The binder, an antibody Fv, covered one face of a helix and the loop that follows it on a LysR family transcriptional regulator from Weissella. This surface ran from a proline, a threonine and a tyrosine at one end to a stretch rich in charged residues at the other. All complexes were modeled, so the structures and binding outcomes are predictions rather than measurements.

Target sequence, possibly a single domain: MNLKDLTYFAALAEQKQFTAVSEQFGVTQPTISYALKRLEEEFESALIVRDTTKKSVVLTKTGQLVYELAVKIRREIAFTKEEVALQSIEKLRFGLPPIIGMYYFRDLLKKIGRVRTIALFGDG

Starting binder: VH: EVKLVESGGGLVKPGGSLKLSCAASGFPSKHYRMSWVRQTADKRLEWVASIFTEESIEYSGSVKGRFTISRDIARNILYLQMSSLRSEDTAMYYCARERRGTFALDYWGQGTLVTVSA VL: DVVVTQTPLSLPVSLGDQASISCRSSQSLQLDEDEYILEWYLQKPGQSPKLLIYKASNRASGVPDRFSGSGSGTDFTLKISRVEAEDLGVYYCFQGFHKPETFGGGTKLEIK

Folding the sequences together gives this model.
């Protein structure tokens, strides 16, 4: 089991179509099926119902639990990326070359006084 | 030691039925996808059916609707119930274990011969 | 169905020769940039098939290092650097990446 498997499975649970997920990620449909296979082996249970080959993916009880895990991991990754970005903005404010990912923060610095930020400036 | 032993093969007339068994030892088969693969007299290999859970069962098109794969987890036995047998079902039937995380069949039994003949 | 085509059908060799067996898939077996989902089996006379190579290039446990697998996309090769008598038999490639699973037609490795 790896993060890519969970990412593909979460998309499958949301889009309910193997084709849509393969198009979203630019991979083949068997790639999505293989990710599902590895997850089902990890949890030793079916994650989707296959009673109709028509089109619709429906989660099993285990599938719902794994989906909730995948969503939680996605949120934690997004949160951590945001914290890292804020750390870069704080480094800019106190010293340096930087990347400003927040329009508001950059505008606020202009209004409040870059003089203070520059005075604290060490090289970042 | 991982070991797979098939049994239940024999001679049967067209339209008849036969149930194959595969006794697994040295590993708990519930953690593995298990497959039946058959070999015809010309030495060609054909995948027949696979099972991981009751919701994860697949059949080749040539046997779908006629064959049923199942397992007894407590006894560590894999089954293949064959019905409506045809002459083209004549083959050596192997059970095989799939290596986790792959499609590779890493252990095979010795096979059991099924002959369908008038 | 995805067809995997083996060549040659028969490969006569002398002991100690290098042998090379080809498997071509009708569709790509690429999982990722560097993972390809193709297996090789050897069936010695009177025996059941035995796994040699999985995921195109990984030797199964107990398989001598004279066996190597390579290839990408649709074209795969099994090489035996120095053929020994115990290597004789029929070699099969196999793909399970696309459903249904399919085997190649086999390549018989035999002594000249």
């Amino acid at each position: 089991m790896n993060l890519k498997d969970l990412t593909y499975f979460a998309a499958l649970a949301e889009q309910k179509q193997f084709t849509a997920v393969s198009e979203q990620f630019g991979v083949t449909q068997p790639t999505i099926s293989y990710a599902l296979k590895r997850l089902e082996e990890e949890f030793e249970s079916a994650l989707i119902v296959r009673d109709t080959t028509k089109k619709s993916v429906v989660l099993t009880k285990t599938g719902q639990l794994v989906y909730e895990l995948a969503v939680k991991i996605r949120r934690e990754i997004a949160f951590t990326k945001e914290e890292v970005a804020l750390q870069s903005i704080e480094k800019l404010r106190f010293g340096l070359p930087p990347i400003i990912g927040m329009y508001y923060f950059r505008d606020l610095l202009k209004k409040i006084g870059r003089v203070r930020t520059i005075a604290l400036f060490g090289d970042g | 030691e991982v070991k797979l032993v098939e049994s239940g093969g024999g001679l049967v007339k067209p339209g008849g039925s036969l149930k194959l068994s595969c006794a697994a030892s040295g590993f708990p088969s519930k953690h593995y996808r298990m497959s039946w693969v058959r070999q015809t007299a010309d030495k060609r290999l054909e995948w027949v059916a696979s099972i991981f859970t009751e919701e994860s069962i697949e059949y080749s098109g040539s046997v779908k609707g006629r064959f049923t794969i199942s397992r007894d987890i407590a006894r560590n036995i894999l089954y293949l119930q064959m019905s409506s047998l045809r002459s083209e079902d004549t083959a050596m039937y192997y059970c095989a274990r799939e290596r986790r995380g792959t499609f590779a069949l890493d252990y095979w039994g010795q096979g059991t011969l099924v002959t369908v003949s008038a | 169905d995805v067809v995997v085509t083996q060549t040659p059908l028969s490969l006569p060799v002398s002991l100690g020769d290098q042998a090379s067996i080809s498997c071509r898939s009708s569709q790509s077996l690429q999982l990722d940039e560097d993972e390809y989902i193709l297996e090789w089996y050897l069936q010695k006379p009177g025996q059941s098939p035995k796994l040699l190579i999985y995921k195109a290039s990984n030797r199964a446990s107990g398989v001598p290092d004279r066996f190597s697998g390579s290839g990408s996309g649709t074209d795969f090769t099994l090489k035996i650097s120095r053929v020994e008598a115990e290597d004789l038999g029929v070699y099969y490639c196999f793909q399970g990446f696309h459903k249904p699973e399919t085997f190649g037609g086999g390549t018989k490795l035999e002594i000249k």

Residues are numbered sequentially along each chain, not by an antibody scheme. Initially, the light chain lay over target P30, T31 and Y34 and reached K4, while the heavy chain spanned Y34 to A46.

## Heavy-chain H31K, R33W, T53N and F103Y

With heavy-chain H31K, R33W, T53N and F103Y together, predicted association with the target improved. R33 had sat near the like-charged target K37, whereas W33 rested against target E41, plausibly exchanging repulsion for packing. K31 stayed against target E44 without the histidine's hydrogen bond, N53 remained peripheral, and Y103 kept the contacts with target Y34 and K37. Light-chain F97 lost contact with Y34. No replacement could be credited alone, and all four passed into the new parent.

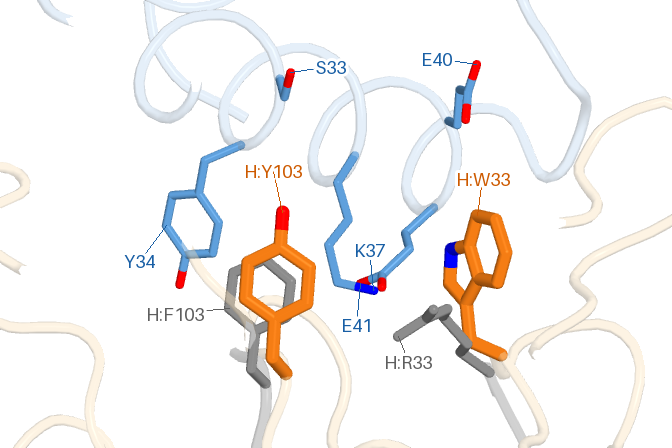
Heavy-chain F103Y and R33W near target Y34, K37 and E41, with old side chains gray, new ones orange and target residues blue. Here and below, any dashes link polar atoms that lie close in one sampled model; the text goes by what most predictions agree on, which may be fewer bonds.

## Light-chain G96R

Following light-chain G96R, modeled binding was greatly reduced. The CDR-L3 glycine had made no stable target contact. Arginine gained a backbone hydrogen bond to target Y34 but brought positive charge near K37, and heavy-chain G101 lost its own bond to Y34. Repulsion and added bulk probably outweighed the gain, and G96 was retained.

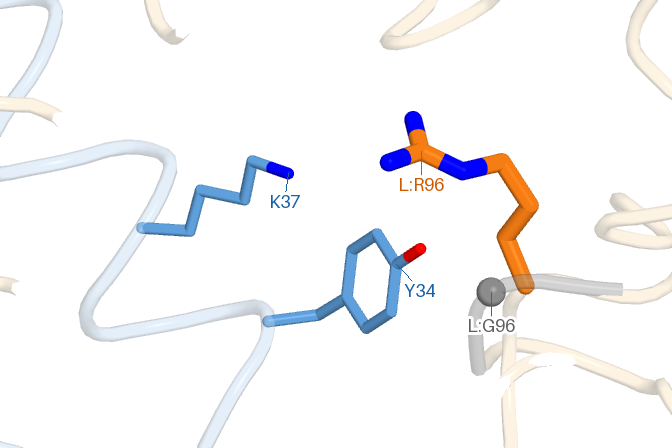
Light-chain G96R with target Y34 and K37.

## Light-chain I37L

In the event of light-chain I37L, affinity was expected to decrease. Both side chains lay against target Y34, but contacts shifted across CDR-H3, where heavy-chain R100 lost its hydrogen bond to the target E41 backbone. Leucine's different branching may have disturbed the neighboring loops. The parent was kept.

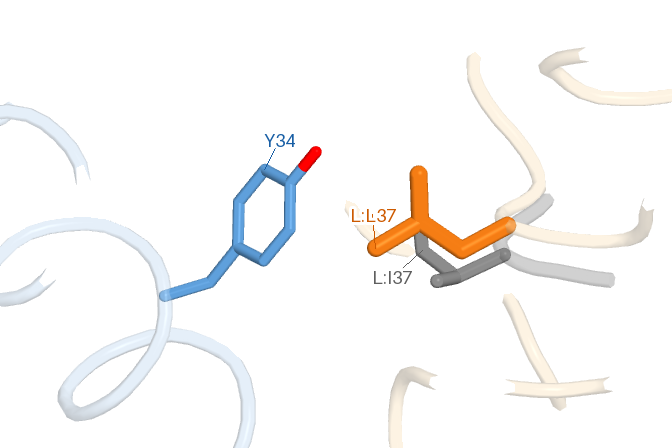
Light-chain I37L beside target Y34.

## Light-chain E101G

With light-chain E101G, computed association improved. Neither residue made a lasting contact with the target, so the contacts did not explain the gain. An indirect effect on CDR-L3 shape or charge was possible. This variant became the parent.

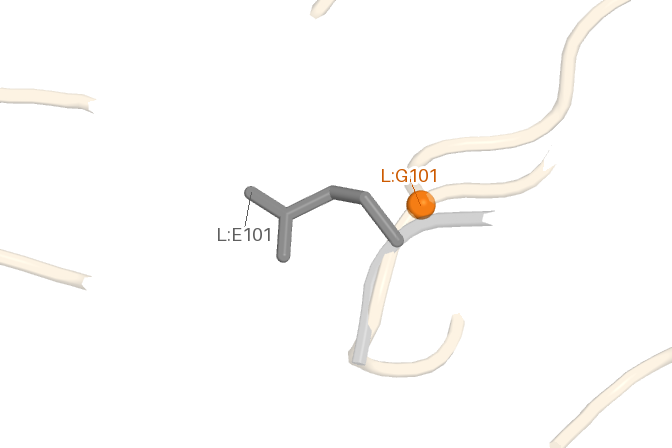
Light-chain E101G, with no target residue close enough to be drawn.

## Heavy-chain E55R

Following heavy-chain E55R, predicted binding was essentially unaltered. Arginine preserved the glutamate's contact with target A46 and also reached T60. The tolerance of a charge reversal suggested that charge mattered little at this CDR-H2 position. E55 was retained.

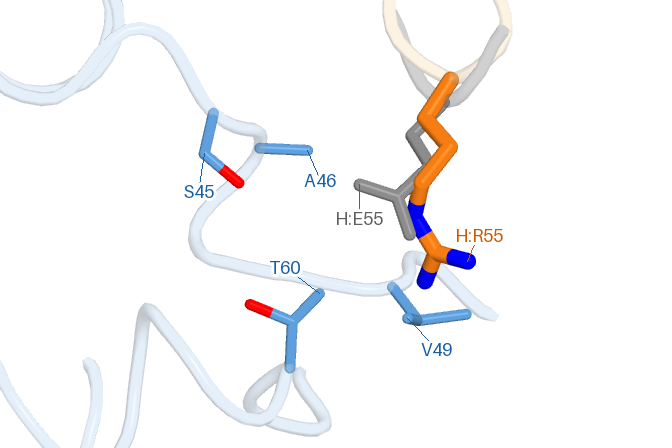
Heavy-chain E55R with target S45, A46, V49 and T60.

## Heavy-chain T102W

Heavy-chain T102W was expected to decrease affinity sharply. The threonine had only grazed target Y34 and K37, and the tryptophan variant could not be placed reliably on the target. There may have been too little room for an indole ring at this point in CDR-H3. The parent was unchanged.

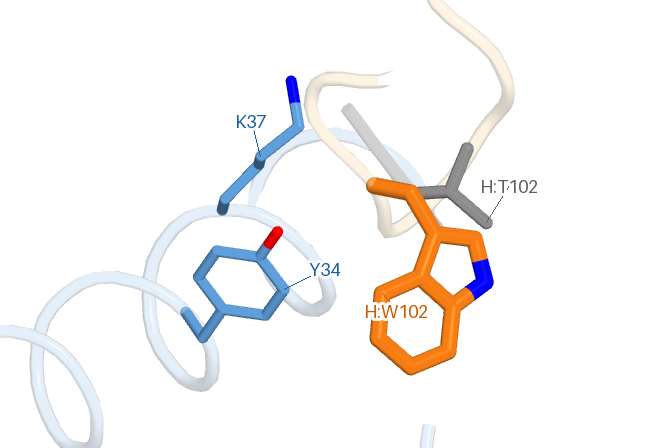
Heavy-chain T102W near target Y34 and K37.

## Heavy-chain S56I

With heavy-chain S56I, modeled association improved. Serine had scarcely reached target E40 and A46, whereas isoleucine settled against both and against R50. The carbon portions of charged side chains can offer nonpolar surface, which, together with the alanine, probably suited isoleucine. Heavy-chain F52 also gained contact with E40, and heavy-chain N53 and T102 gained hydrogen bonds involving target E44 and K37, respectively. S56I was carried forward.

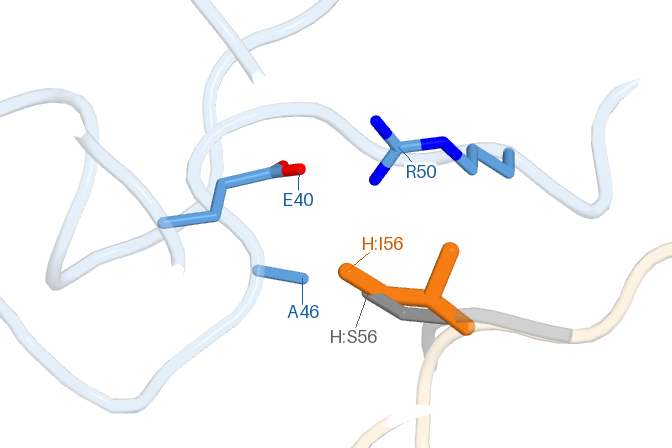
Heavy-chain S56I with target E40, A46 and R50.

## Light-chain I37V

Following light-chain I37V, computed binding was about the same, although the shorter valine no longer held contact with target Y34. That contact therefore appeared dispensable. Valine shares isoleucine's branching at the beta carbon, which might explain why it was tolerated when leucine was not. The parent kept I37.

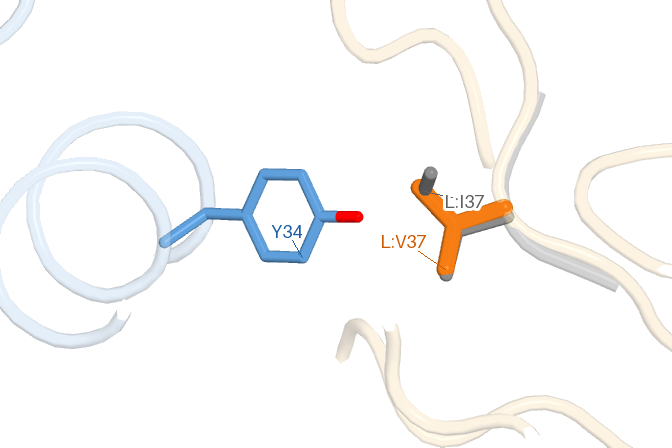
Light-chain I37V beside target Y34.

## Heavy-chain I56V, E98G, R100K and Y103H

In the event of heavy-chain I56V, E98G, R100K and Y103H together, affinity was predicted to fall steeply. V56 no longer reached target E40, G98 gave up the salt bridge to K37, and K100 lost the arginine's packing and backbone hydrogen bond at E41. H103 left target Y34 and hydrogen-bonded to E41. That bond and a new salt bridge from heavy-chain E58 to target K37 apparently did not compensate. The loss could not be assigned to one replacement, and none was kept.

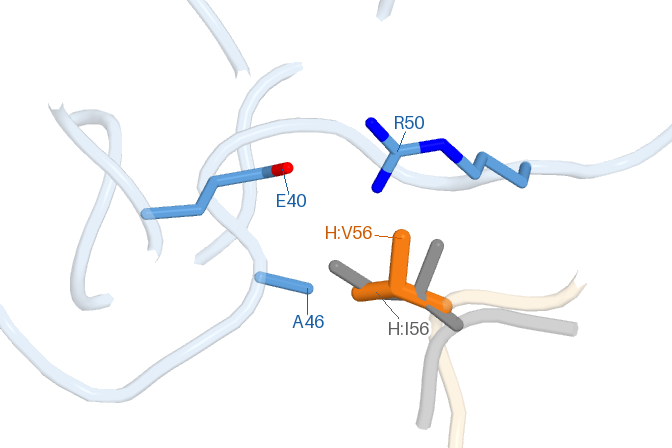
Heavy-chain I56V with target E40, A46 and R50.

## Heavy-chain E98Q

With heavy-chain E98Q, predicted association held. Glutamate had formed a salt bridge with target K37 while lying near the like-charged E41. Glutamine hydrogen-bonded to K37 instead, so the weaker attraction may have been balanced by relief of repulsion. E98 stayed in the parent.

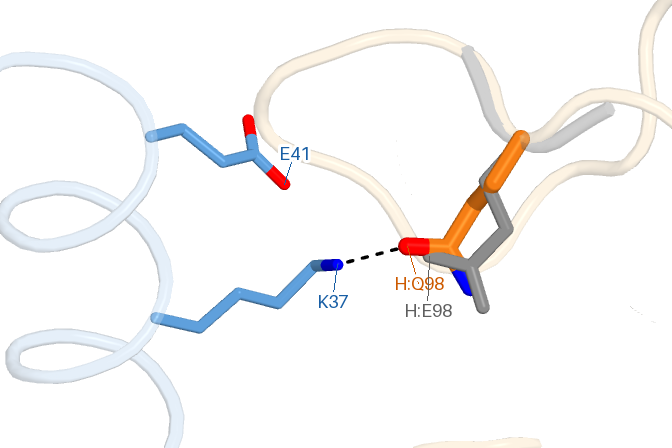
Heavy-chain E98Q with target K37 and E41.

## Light-chain F97M

Following light-chain F97M, modeled binding was reduced. Phenylalanine had covered target P30 and T31, but methionine touched only P30. Light-chain H98 and I37 also lost their respective contacts with target P30 and Y34. A flexible chain probably supported this end of the interface less well than a flat ring, and F97 was retained.

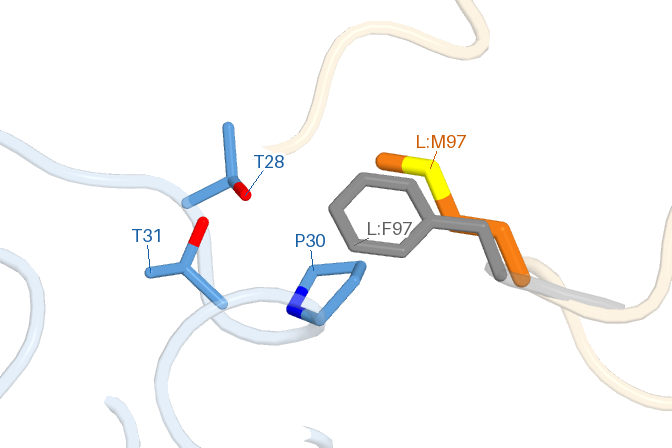
Light-chain F97M with target T28, P30 and T31.

## Heavy-chain G101N

With heavy-chain G101N, affinity was expected to stay put. Asparagine preserved the glycine's backbone hydrogen bonds to target Y34 and E41 and added contact with R38. This position seemed to act mainly through its backbone, and the parent kept the glycine.

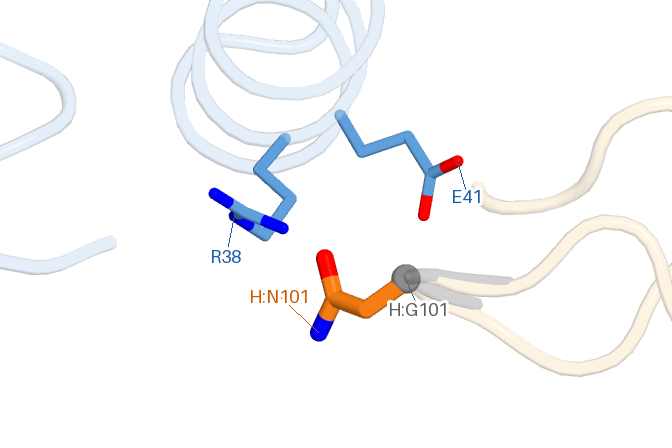
Heavy-chain G101N with target R38 and E41.

## Light-chain F97W

With light-chain F97W, computed association deteriorated greatly. Tryptophan left target T31, spread over Q29, P30, S33 and Y34, and hydrogen-bonded to S33. Meanwhile, heavy-chain R100, G101 and T102 lost their hydrogen bonds to target E41, Y34 and K37, respectively. The larger ring apparently shifted the binder, gaining local contacts at the expense of CDR-H3. It was not adopted.

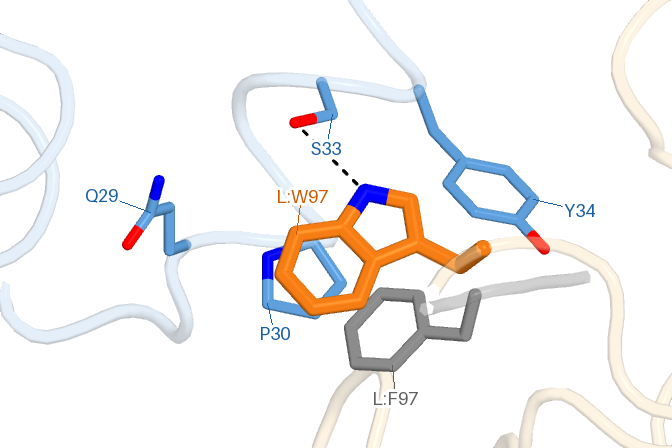
Light-chain F97W with target Q29, P30, S33 and Y34, the old binder laid onto the new pose.

## Heavy-chain I56E

Following heavy-chain I56E, predicted binding was reduced. Glutamate still touched target A46, but it lost the isoleucine's packing with E40 and R50 and placed negative charge near E40. Heavy-chain E55 also lost its hold on A46. As with the original serine, a polar side chain seemed to suit this site less well, so I56 remained.

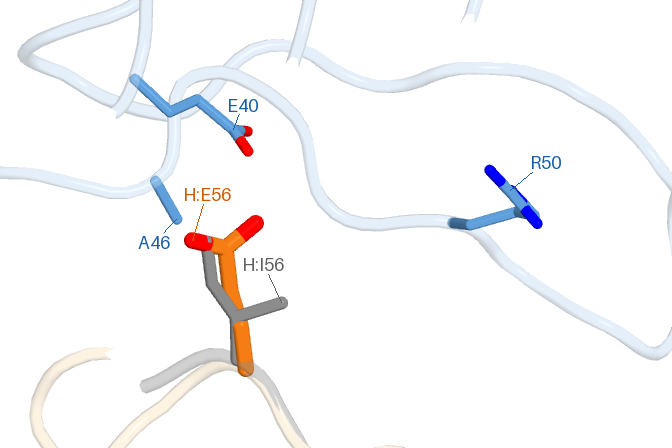
Heavy-chain I56E with target E40, A46 and R50.

## Heavy-chain R100N with light-chain L31K, D32S and F97L

In the event of heavy-chain R100N with light-chain L31K, D32S and F97L, affinity was expected to decrease greatly. No dependable binding arrangement emerged, leaving the new contacts unknown. In the parent, R100 had engaged target E41, L31 had lain against T31 and Y34, D32 had formed a salt bridge with K4, and F97 had covered P30 and T31. Altering so many supports probably destabilized the interface, though their separate effects were unresolved. None was carried forward.

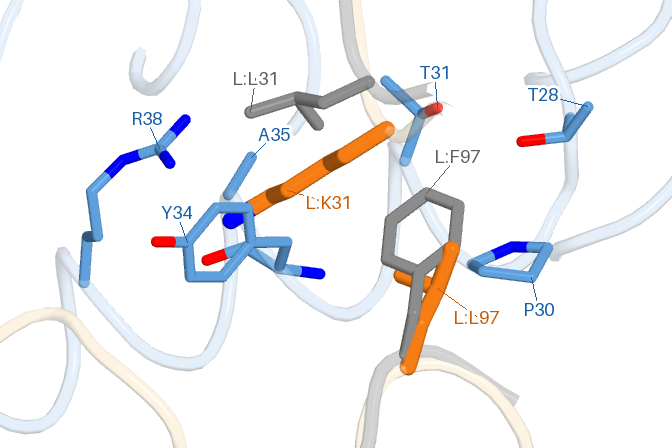
Light-chain L31K and F97L near target P30, T31 and Y34, the variant laid onto the parent's pose.

## The resulting design

The best design carried heavy-chain H31K, R33W, T53N, S56I and F103Y with light-chain E101G. It was predicted to bind far better than the starting binder, through a confidently modeled interface in which heavy-chain K31 also formed a salt bridge with target E44.

Final binder: VH: EVKLVESGGGLVKPGGSLKLSCAASGFPSKKYWMSWVRQTADKRLEWVASIFNEEIIEYSGSVKGRFTISRDIARNILYLQMSSLRSEDTAMYYCARERRGTYALDYWGQGTLVTVSA VL: DVVVTQTPLSLPVSLGDQASISCRSSQSLQLDEDEYILEWYLQKPGQSPKLLIYKASNRASGVPDRFSGSGSGTDFTLKISRVEAEDLGVYYCFQGFHKPGTFGGGTKLEIK

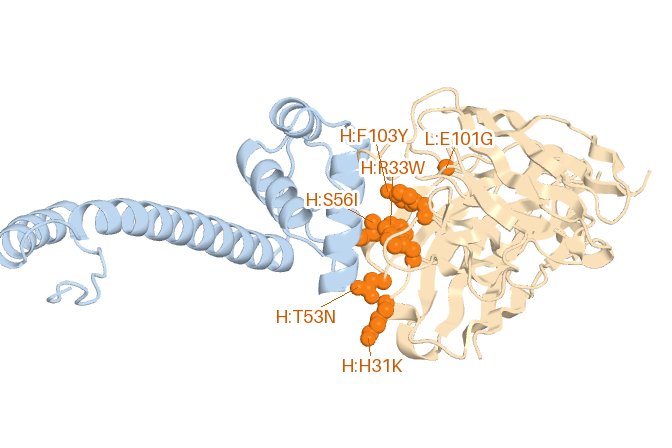
The whole final complex, with the target pale blue, the binder pale orange and side chains that differ from the start as orange spheres.

## What the predictions favored

At the P30 and T31 end of the target helix, the predictions favored phenylalanine at light-chain 97 over either methionine or tryptophan. Nearby, they favored isoleucine or valine at light-chain 37 and, for unclear reasons, glycine at light-chain 101.

Target Y34, K37 and E41 were held by CDR-H3, where the hydrogen bonds of heavy-chain 100 to 102 appeared worth preserving. Heavy-chain 98 accepted glutamate or glutamine facing K37. Aromatic residues at heavy-chain 33, 52 and 103, heavy-chain R100, and light-chain L31 and D32 also carried the interface, though none was tested alone. At target E40, A46 and R50, the predictions favored the nonpolar bulk of isoleucine at heavy-chain 56.

They disfavored arginine at light-chain 96 near target K37, glutamate at heavy-chain 56 near target E40, tryptophan at heavy-chain 102, and leucine at light-chain 37. Added contacts brought no predicted benefit when they came at the cost of CDR-H3's hydrogen bonds to the helix.